Side-chain swaps in a minibinder against a DUF3168 domain-containing protein

Target, from Hyphomicrobiales: MSAAHDLQAAIVAALKADTELVALLGDADRVLDRVPPGRDFPFIAIGRTSIRDWSTDDRTGGEHLVTLRCWSRATSRAEVLAVAERMTAALEGLTGVRGDTRIVSLEPVSSDHGYEPADRAWRATLRFRSLTEPA

Starting binder, 71 residues: MHEPVPMSGVPRVADETIEEMKKEDPNIEILRIKIQVLSDKKHALVEIFFIDSNGKRRVKQVIVPLRPRRR

This is the structural model for those sequences.
């Protein structure tokens, strides 16, 4: 299985295991890798991961830019921000082996949040950089 | 003046900045907040996009020192 798949699985597992995050969402089933129509708010959507090789002649590895989103229909940005803050706290510094992949690092790079009129919801987008290598 | 914070705490700094902005001009409208870790990995840039009382789009920029990650 690909490094991107293993990394996504590790991220999903870490988010679902964070009890404070799950409390903010209502349950762990609000962490979604595919978002069906009519989804209850708040929820987290796992976005696509971009991969670049960072291998040298001596080593094989991957650099992943991981995008995550969370959505809230509360009356203010407070809920989406709390969810995003907890997501960052749960994921920053994640390391370890998942499947055939060693996660060397997972660090936040950027975020943005605001109200999306087309969706009638608050959205936060979080971007992380991860380095991986074969386990 | 901001004490170093973990990246997860940077949004709270943005909220404090917004509160100060609203004390100065209570009619501003906040549109979007963007946060980016700078290349030195020791600071984050916070950009607060807003509409001022004259209806003009503006951005307030704040640099926030980041605390090293701890286990």
């Amino acid at each position: 299985m690909s490094a991107a798949h293993d990394l996504q699985a590790a991220i999903v597992a870490a988010l679902k295991a964070d009890t404070e995050l799950v409390a903010l969402l209502g349950d762990a089933d609000r962490v979604l890798d595919r978002v069906p129509p009519g989804r209850d708010f708040p929820f987290i959507a796992i976005g696509r991961t971009s991969i670049r090789d960072w291998s040298t002649d001596d080593r094989t590895g991957g650099e992943h830019l991981v995008t995550l989103r969370c959505w809230s229909r509360a009356t203010s940005r407070a809920e989406v921000l709390a969810v995003a803050e907890r997501m960052t706290a749960a994921l920053e510094g994640l390391t370890g082996v998942r499947g055939d992949t060693r996660i060397v690092s997972l660090e936040p790079v950027s975020s943005d949040h605001g109200y999306e009129p087309a969706d009638r919801a608050w959205r936060a987008t979080l971007r992380f950089r991860s380095l991986t290598e074969p386990a | 003046m901001h004490e170093p914070v973990p990246m997860s705490g940077v949004p709270r700094v943005a909220d404090e900045t917004i509160e100060e902005m609203k004390k100065e001009d209570p009619n501003i409208e906040i549109l979007r907040i963007k946060i980016q870790v700078l290349s030195d990995k020791k600071h984050a840039l916070v950009e607060i996009f807003f509409i001022d009382s004259n209806g003009k789009r503006r951005v307030k920029q704040v640099i926030v020192p980041l605390r090293p990650r701890r286990r």

The site combines a helical surface of the target, from Arg77 to Ala89, with a strand from Pro108 to Glu116. The binder's first helix meets the helical surface, and its first strand pairs with the target strand through backbone hydrogen bonds. All structures and effects on binding here come from calculation, not experiment. Each round tests a swap in the binder against the parent, the best design so far.

Round 1. The binder's Lys34, on its first strand, rests against target Asp112. What does K34L do?

Prediction: Affinity is about the same, and the parent stays. Leucine also lies against Asp112, while binder Arg32 loses touch with target Gly114. The positive charge at 34 seems dispensable.

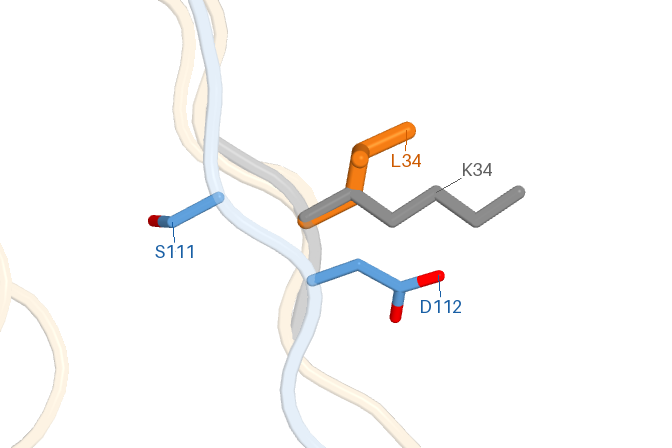
K34L beside target Ser111 and Asp112, with the old side chain gray, the new one orange and target residues blue. Dashes in these pictures mark polar contacts in a single prediction; a bond that most other predictions lack is treated as absent in the text.

Round 2. On the same strand, Ile30 only grazes target Arg77. How does I30V fare?

Prediction: The modelled interface holds steady, and the swap is not kept. Valine grazes Arg77 too, so the missing methyl group probably contributed little.

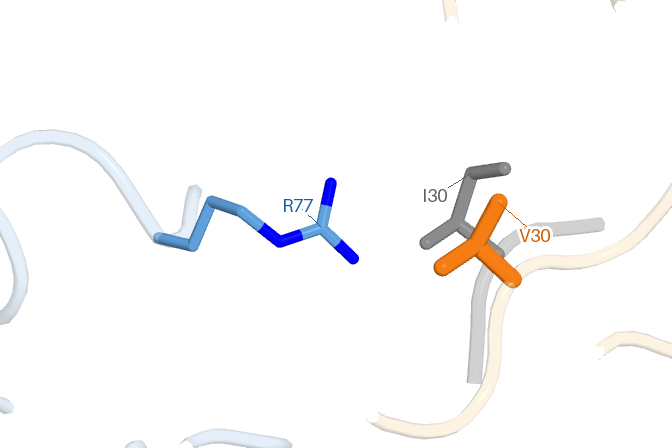
I30V near target Arg77.

Round 3. The binder's loop residue Arg69 contacts target Glu92 and Gly93 and forms a salt bridge with Glu107. What follows from R69K?

Prediction: There is no clear change, so arginine remains. Lysine gives up the salt bridge but lies against Glu92 and hydrogen-bonds to its backbone, which may compensate.

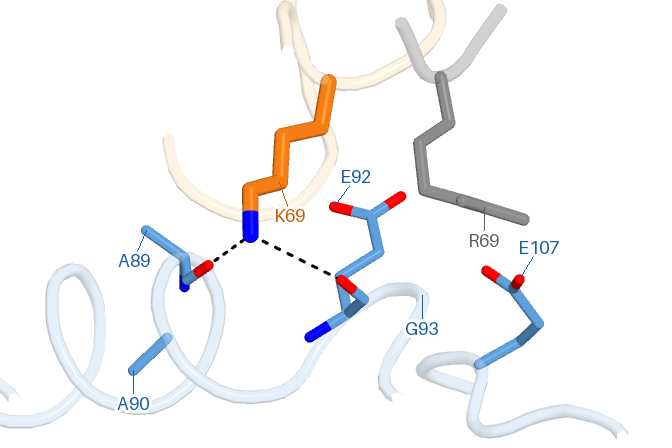
R69K with target Glu92, Gly93 and Glu107.

Round 4. The binder's Ile33 pairs backbone to backbone with target His113 and also packs against it. What happens with I33Y?

Prediction: Predicted affinity decreases sharply, and the swap is dropped. The variant cannot be placed reliably. A large ring may not fit where the two strands must lie close.

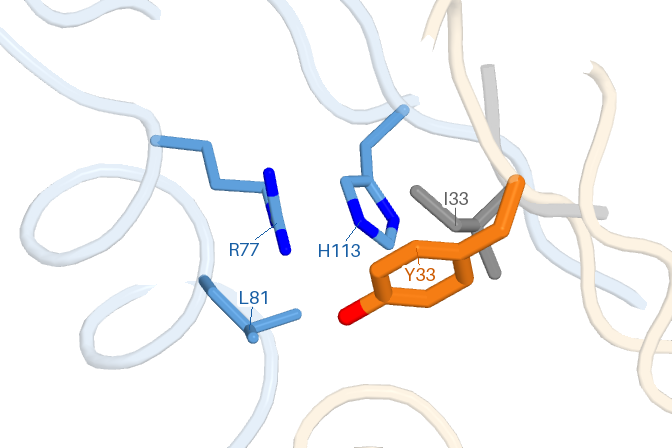
I33Y laid onto the parent's pose, with target Arg77, Leu81 and His113.

Round 5. Further along the binder strand, Ile35 pairs with the backbone of target Ser111. What is the effect of I35Y?

Prediction: The modelled interface deteriorates greatly, so isoleucine stays. The binding arrangement becomes uncertain, and tyrosine's bulk could again be disturbing the strand pairing.

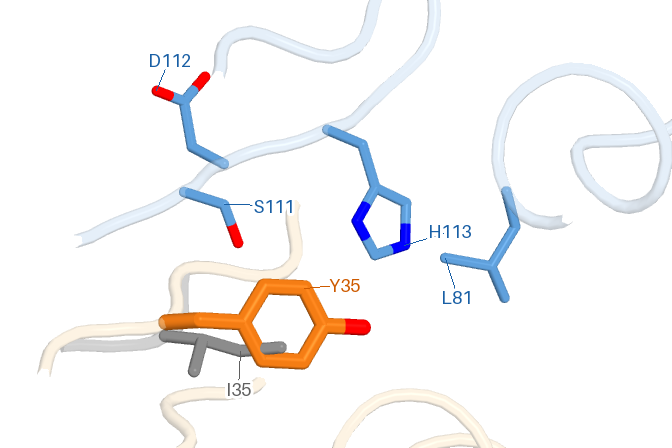
I35Y superimposed on the parent's pose, near target Leu81, Ser111, Asp112 and His113.

Round 6. The binder's strand residue Gln36 brushes target Val109 and Ser110. Where does Q36H lead?

Prediction: Computed affinity is level with the parent, which is retained. Histidine is just as marginal a contact, suggesting that this side chain sits mostly outside the interface.

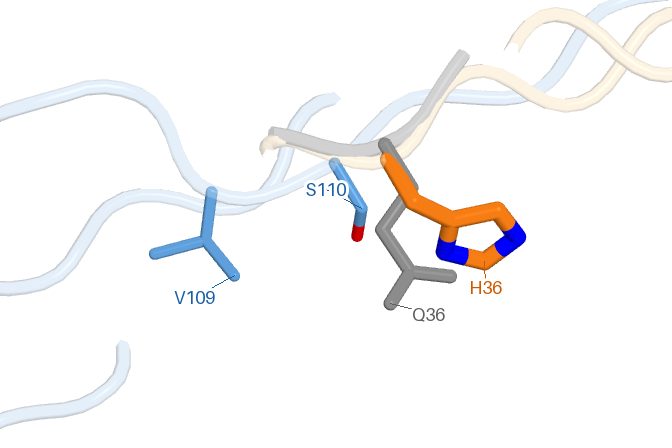
Q36H beside target Val109 and Ser110.

Round 7. Arg32, on the binder strand, contacts target His113 and Gly114 and forms a salt bridge with Glu116, though it lies near the like-charged Arg123. What about R32Y?

Prediction: Predicted affinity decreases, and arginine is kept. No dependable pose emerges. Losing the attraction to Glu116 plausibly costs more than escaping Arg123 gains.

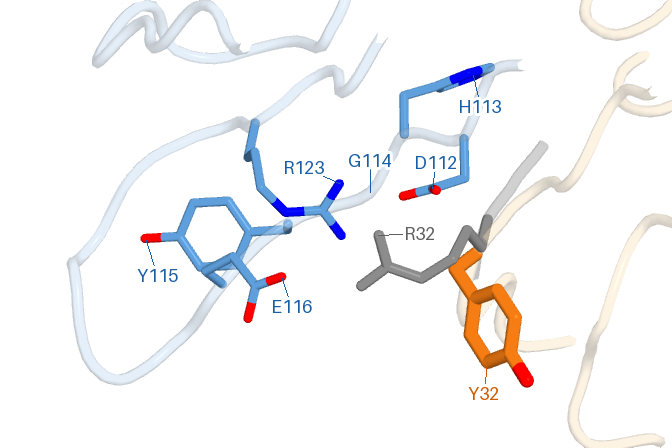
R32Y among target Asp112, His113, Gly114, Glu116 and Arg123.

Round 8. Q36E puts a negative charge where the binder's glutamine skims target Val109 and Ser110. What results?

Prediction: The modelled interface is neither better nor worse, and the parent stands. Glutamate still hardly reaches the target. Binder Arg32 picks up a contact with Asp112, while Ile33 stops packing against His113.

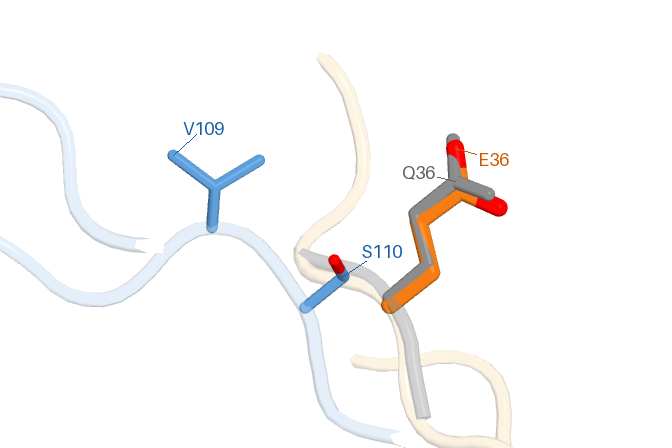
Q36E next to target Val109 and Ser110.

Round 9. In the binder's first helix, Pro11 sits against target Glu85. How does P11R turn out?

Prediction: A large decrease in predicted affinity rules it out. The model finds no trustworthy placement. Although arginine could in principle pair with Glu85, its long, charged side chain may not fit here.

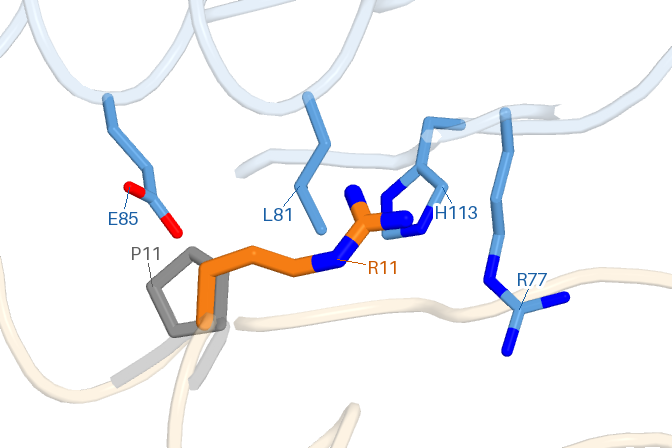
P11R overlaid on the parent's pose, with target Arg77, Leu81, Glu85 and His113.

Round 10. Ile18, in the same helix, makes only faint contact with target Arg77. What comes of I18A?

Prediction: The modelled interface deteriorates, leaving the pose in doubt, and the swap is discarded. So faint a contact does not explain the loss; isoleucine may instead support the binder's own fold.

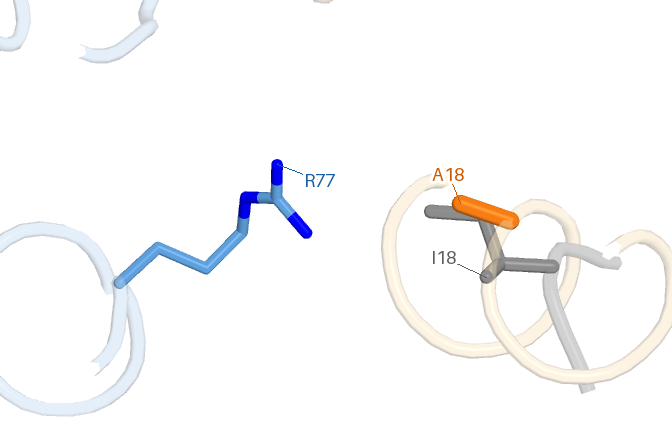
I18A near target Arg77.

Round 11. The binder's helical Asp15 lightly touches target Arg77 and Leu81. What does removing its charge with D15N do?

Prediction: Predicted affinity increases, and this design becomes the parent. Asparagine itself only grazes Leu81, but binder Ser8 gains a hydrogen bond to target Glu92, the Ile30 backbone gains one to Arg77, and Arg32 meets Asp112. The benefit looks indirect, perhaps a shift in how the binder sits.

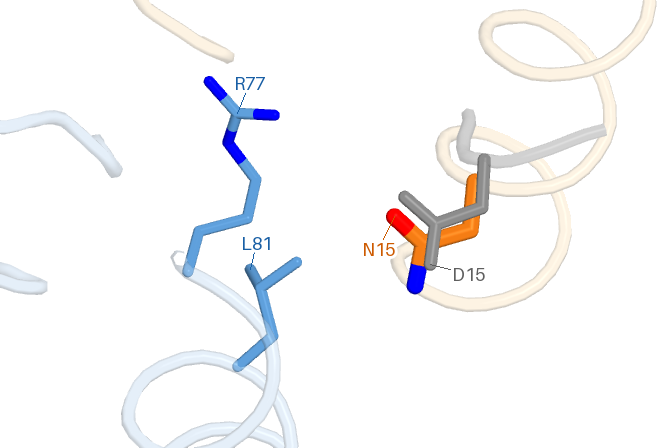
D15N with target Arg77 and Leu81.

Round 12. In this parent, the binder's Pro11 has no consistent contact with the target. How does P11H compare?

Prediction: The modelled interface improves greatly, and the swap joins D15N in the parent. Histidine nestles against target Ala84, Glu85 and Thr88 and hydrogen-bonds to Thr88. The backbones of binder Met7 and Ser8 gain hydrogen bonds to Glu92, though Arg32 leaves Gly114. A compact polar ring seems to fill a space that proline leaves open and arginine suits poorly.

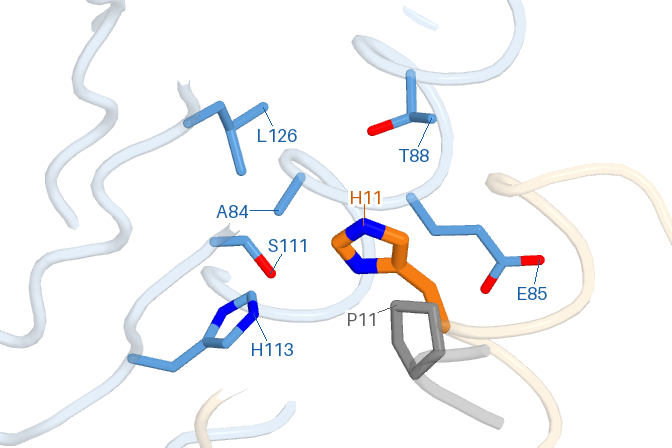
P11H with target Ala84, Glu85, Thr88, Ser111 and His113.

Round 13. Ser8, in the binder helix, lies against target Thr88 and Ala89 and hydrogen-bonds to Glu92 through both side chain and backbone. What does S8Y bring?

Prediction: Predicted affinity decreases, so serine stays. Tyrosine keeps the packing, and binder Met7 now reaches Thr88, but the hydrogen bonds from position 8 to Glu92 vanish, the likely cause of the loss.

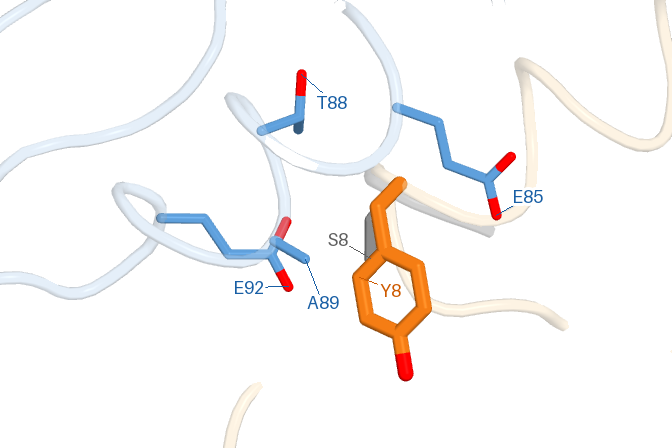
S8Y beside target Glu85, Thr88, Ala89 and Glu92.

Round 14. The binder's Ile35 still pairs with the backbone of target Ser111. What happens with its isomer, in I35L?

Prediction: The modelled interface improves, and the parent now carries D15N + P11H + I35L. Leucine preserves the pairing and adds packing against target His113, while binder Met7 gains contact with Thr88. Branching farther from the backbone probably lets it reach His113 without tyrosine's bulk.

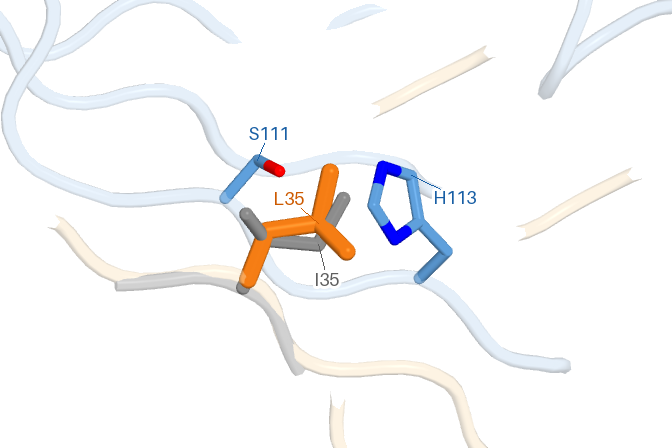
I35L with target Ser111 and His113.

Round 15. The binder's His11 contacts target Ala84, Glu85 and Thr88, with a hydrogen bond to the threonine. What is the effect of H11R?

Prediction: Computed affinity decreases steeply, and histidine is retained. As in round 9, arginine yields no credible pose, which suggests that fit matters more here than a charge opposite to Glu85.

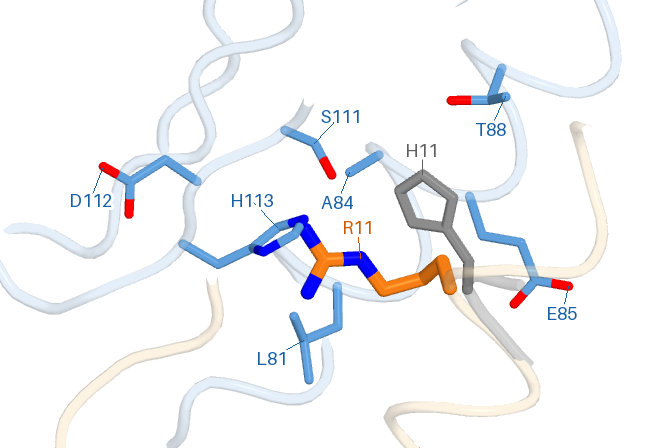
H11R laid onto the parent's pose, near target Ala84, Glu85, Thr88 and His113.

Round 16. The binder's Ile33 now rests against target Leu81 and His113, its backbone hydrogen-bonded to the latter. How does I33T fare?

Prediction: Affinity is essentially unchanged, and the parent stays. Threonine loses the Leu81 contact and some hydrogen bonding but keeps the strand pairing and His113 packing. Alongside round 4, this suggests that compactness matters more here than hydrophobicity.

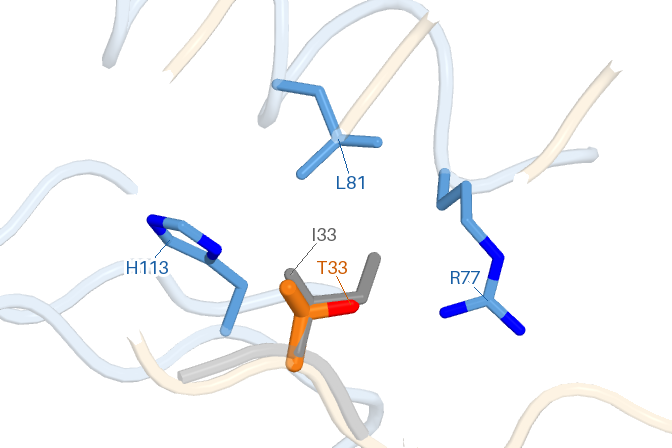
I33T with target Arg77, Leu81 and His113.

The best design overall carries D15N + P11H + I35L. Its modelled interface is confidently placed and greatly improved over the start.

Final binder: MHEPVPMSGVHRVANETIEEMKKEDPNIEILRIKLQVLSDKKHALVEIFFIDSNGKRRVKQVIVPLRPRRR

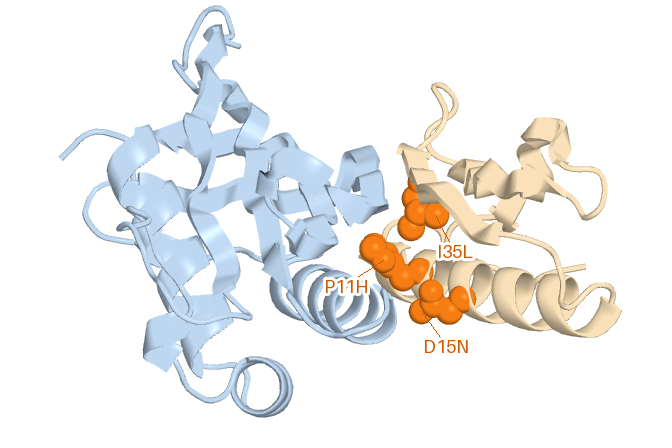
The final complex, target pale blue and binder pale orange, with the changed side chains as orange spheres.

What does this target want from a binder? The predictions favor a strand whose positions 33, 35 and 37 pair with the backbone of target His113, Ser111 and Val109. A compact side chain, isoleucine or threonine, suits 33, and leucine suits 35; tyrosine is to be avoided at both. Arginine, which ends up forming salt bridges with target Asp112 and Glu116, is preferred to tyrosine at 32.

On the binder helix, the predictions favor histidine at 11 against target Ala84, Glu85 and Thr88, a small hydrogen-bonding serine at 8 for Glu92, neutral asparagine at 15 and isoleucine at 18. Met7 adds packing and Arg12 a salt bridge to target Glu85, though neither is varied. Arginine at 11, tyrosine at 8 and alanine at 18 are disfavored, while binder positions 30, 34, 36 and 69 tolerate the swaps tried without gaining from them.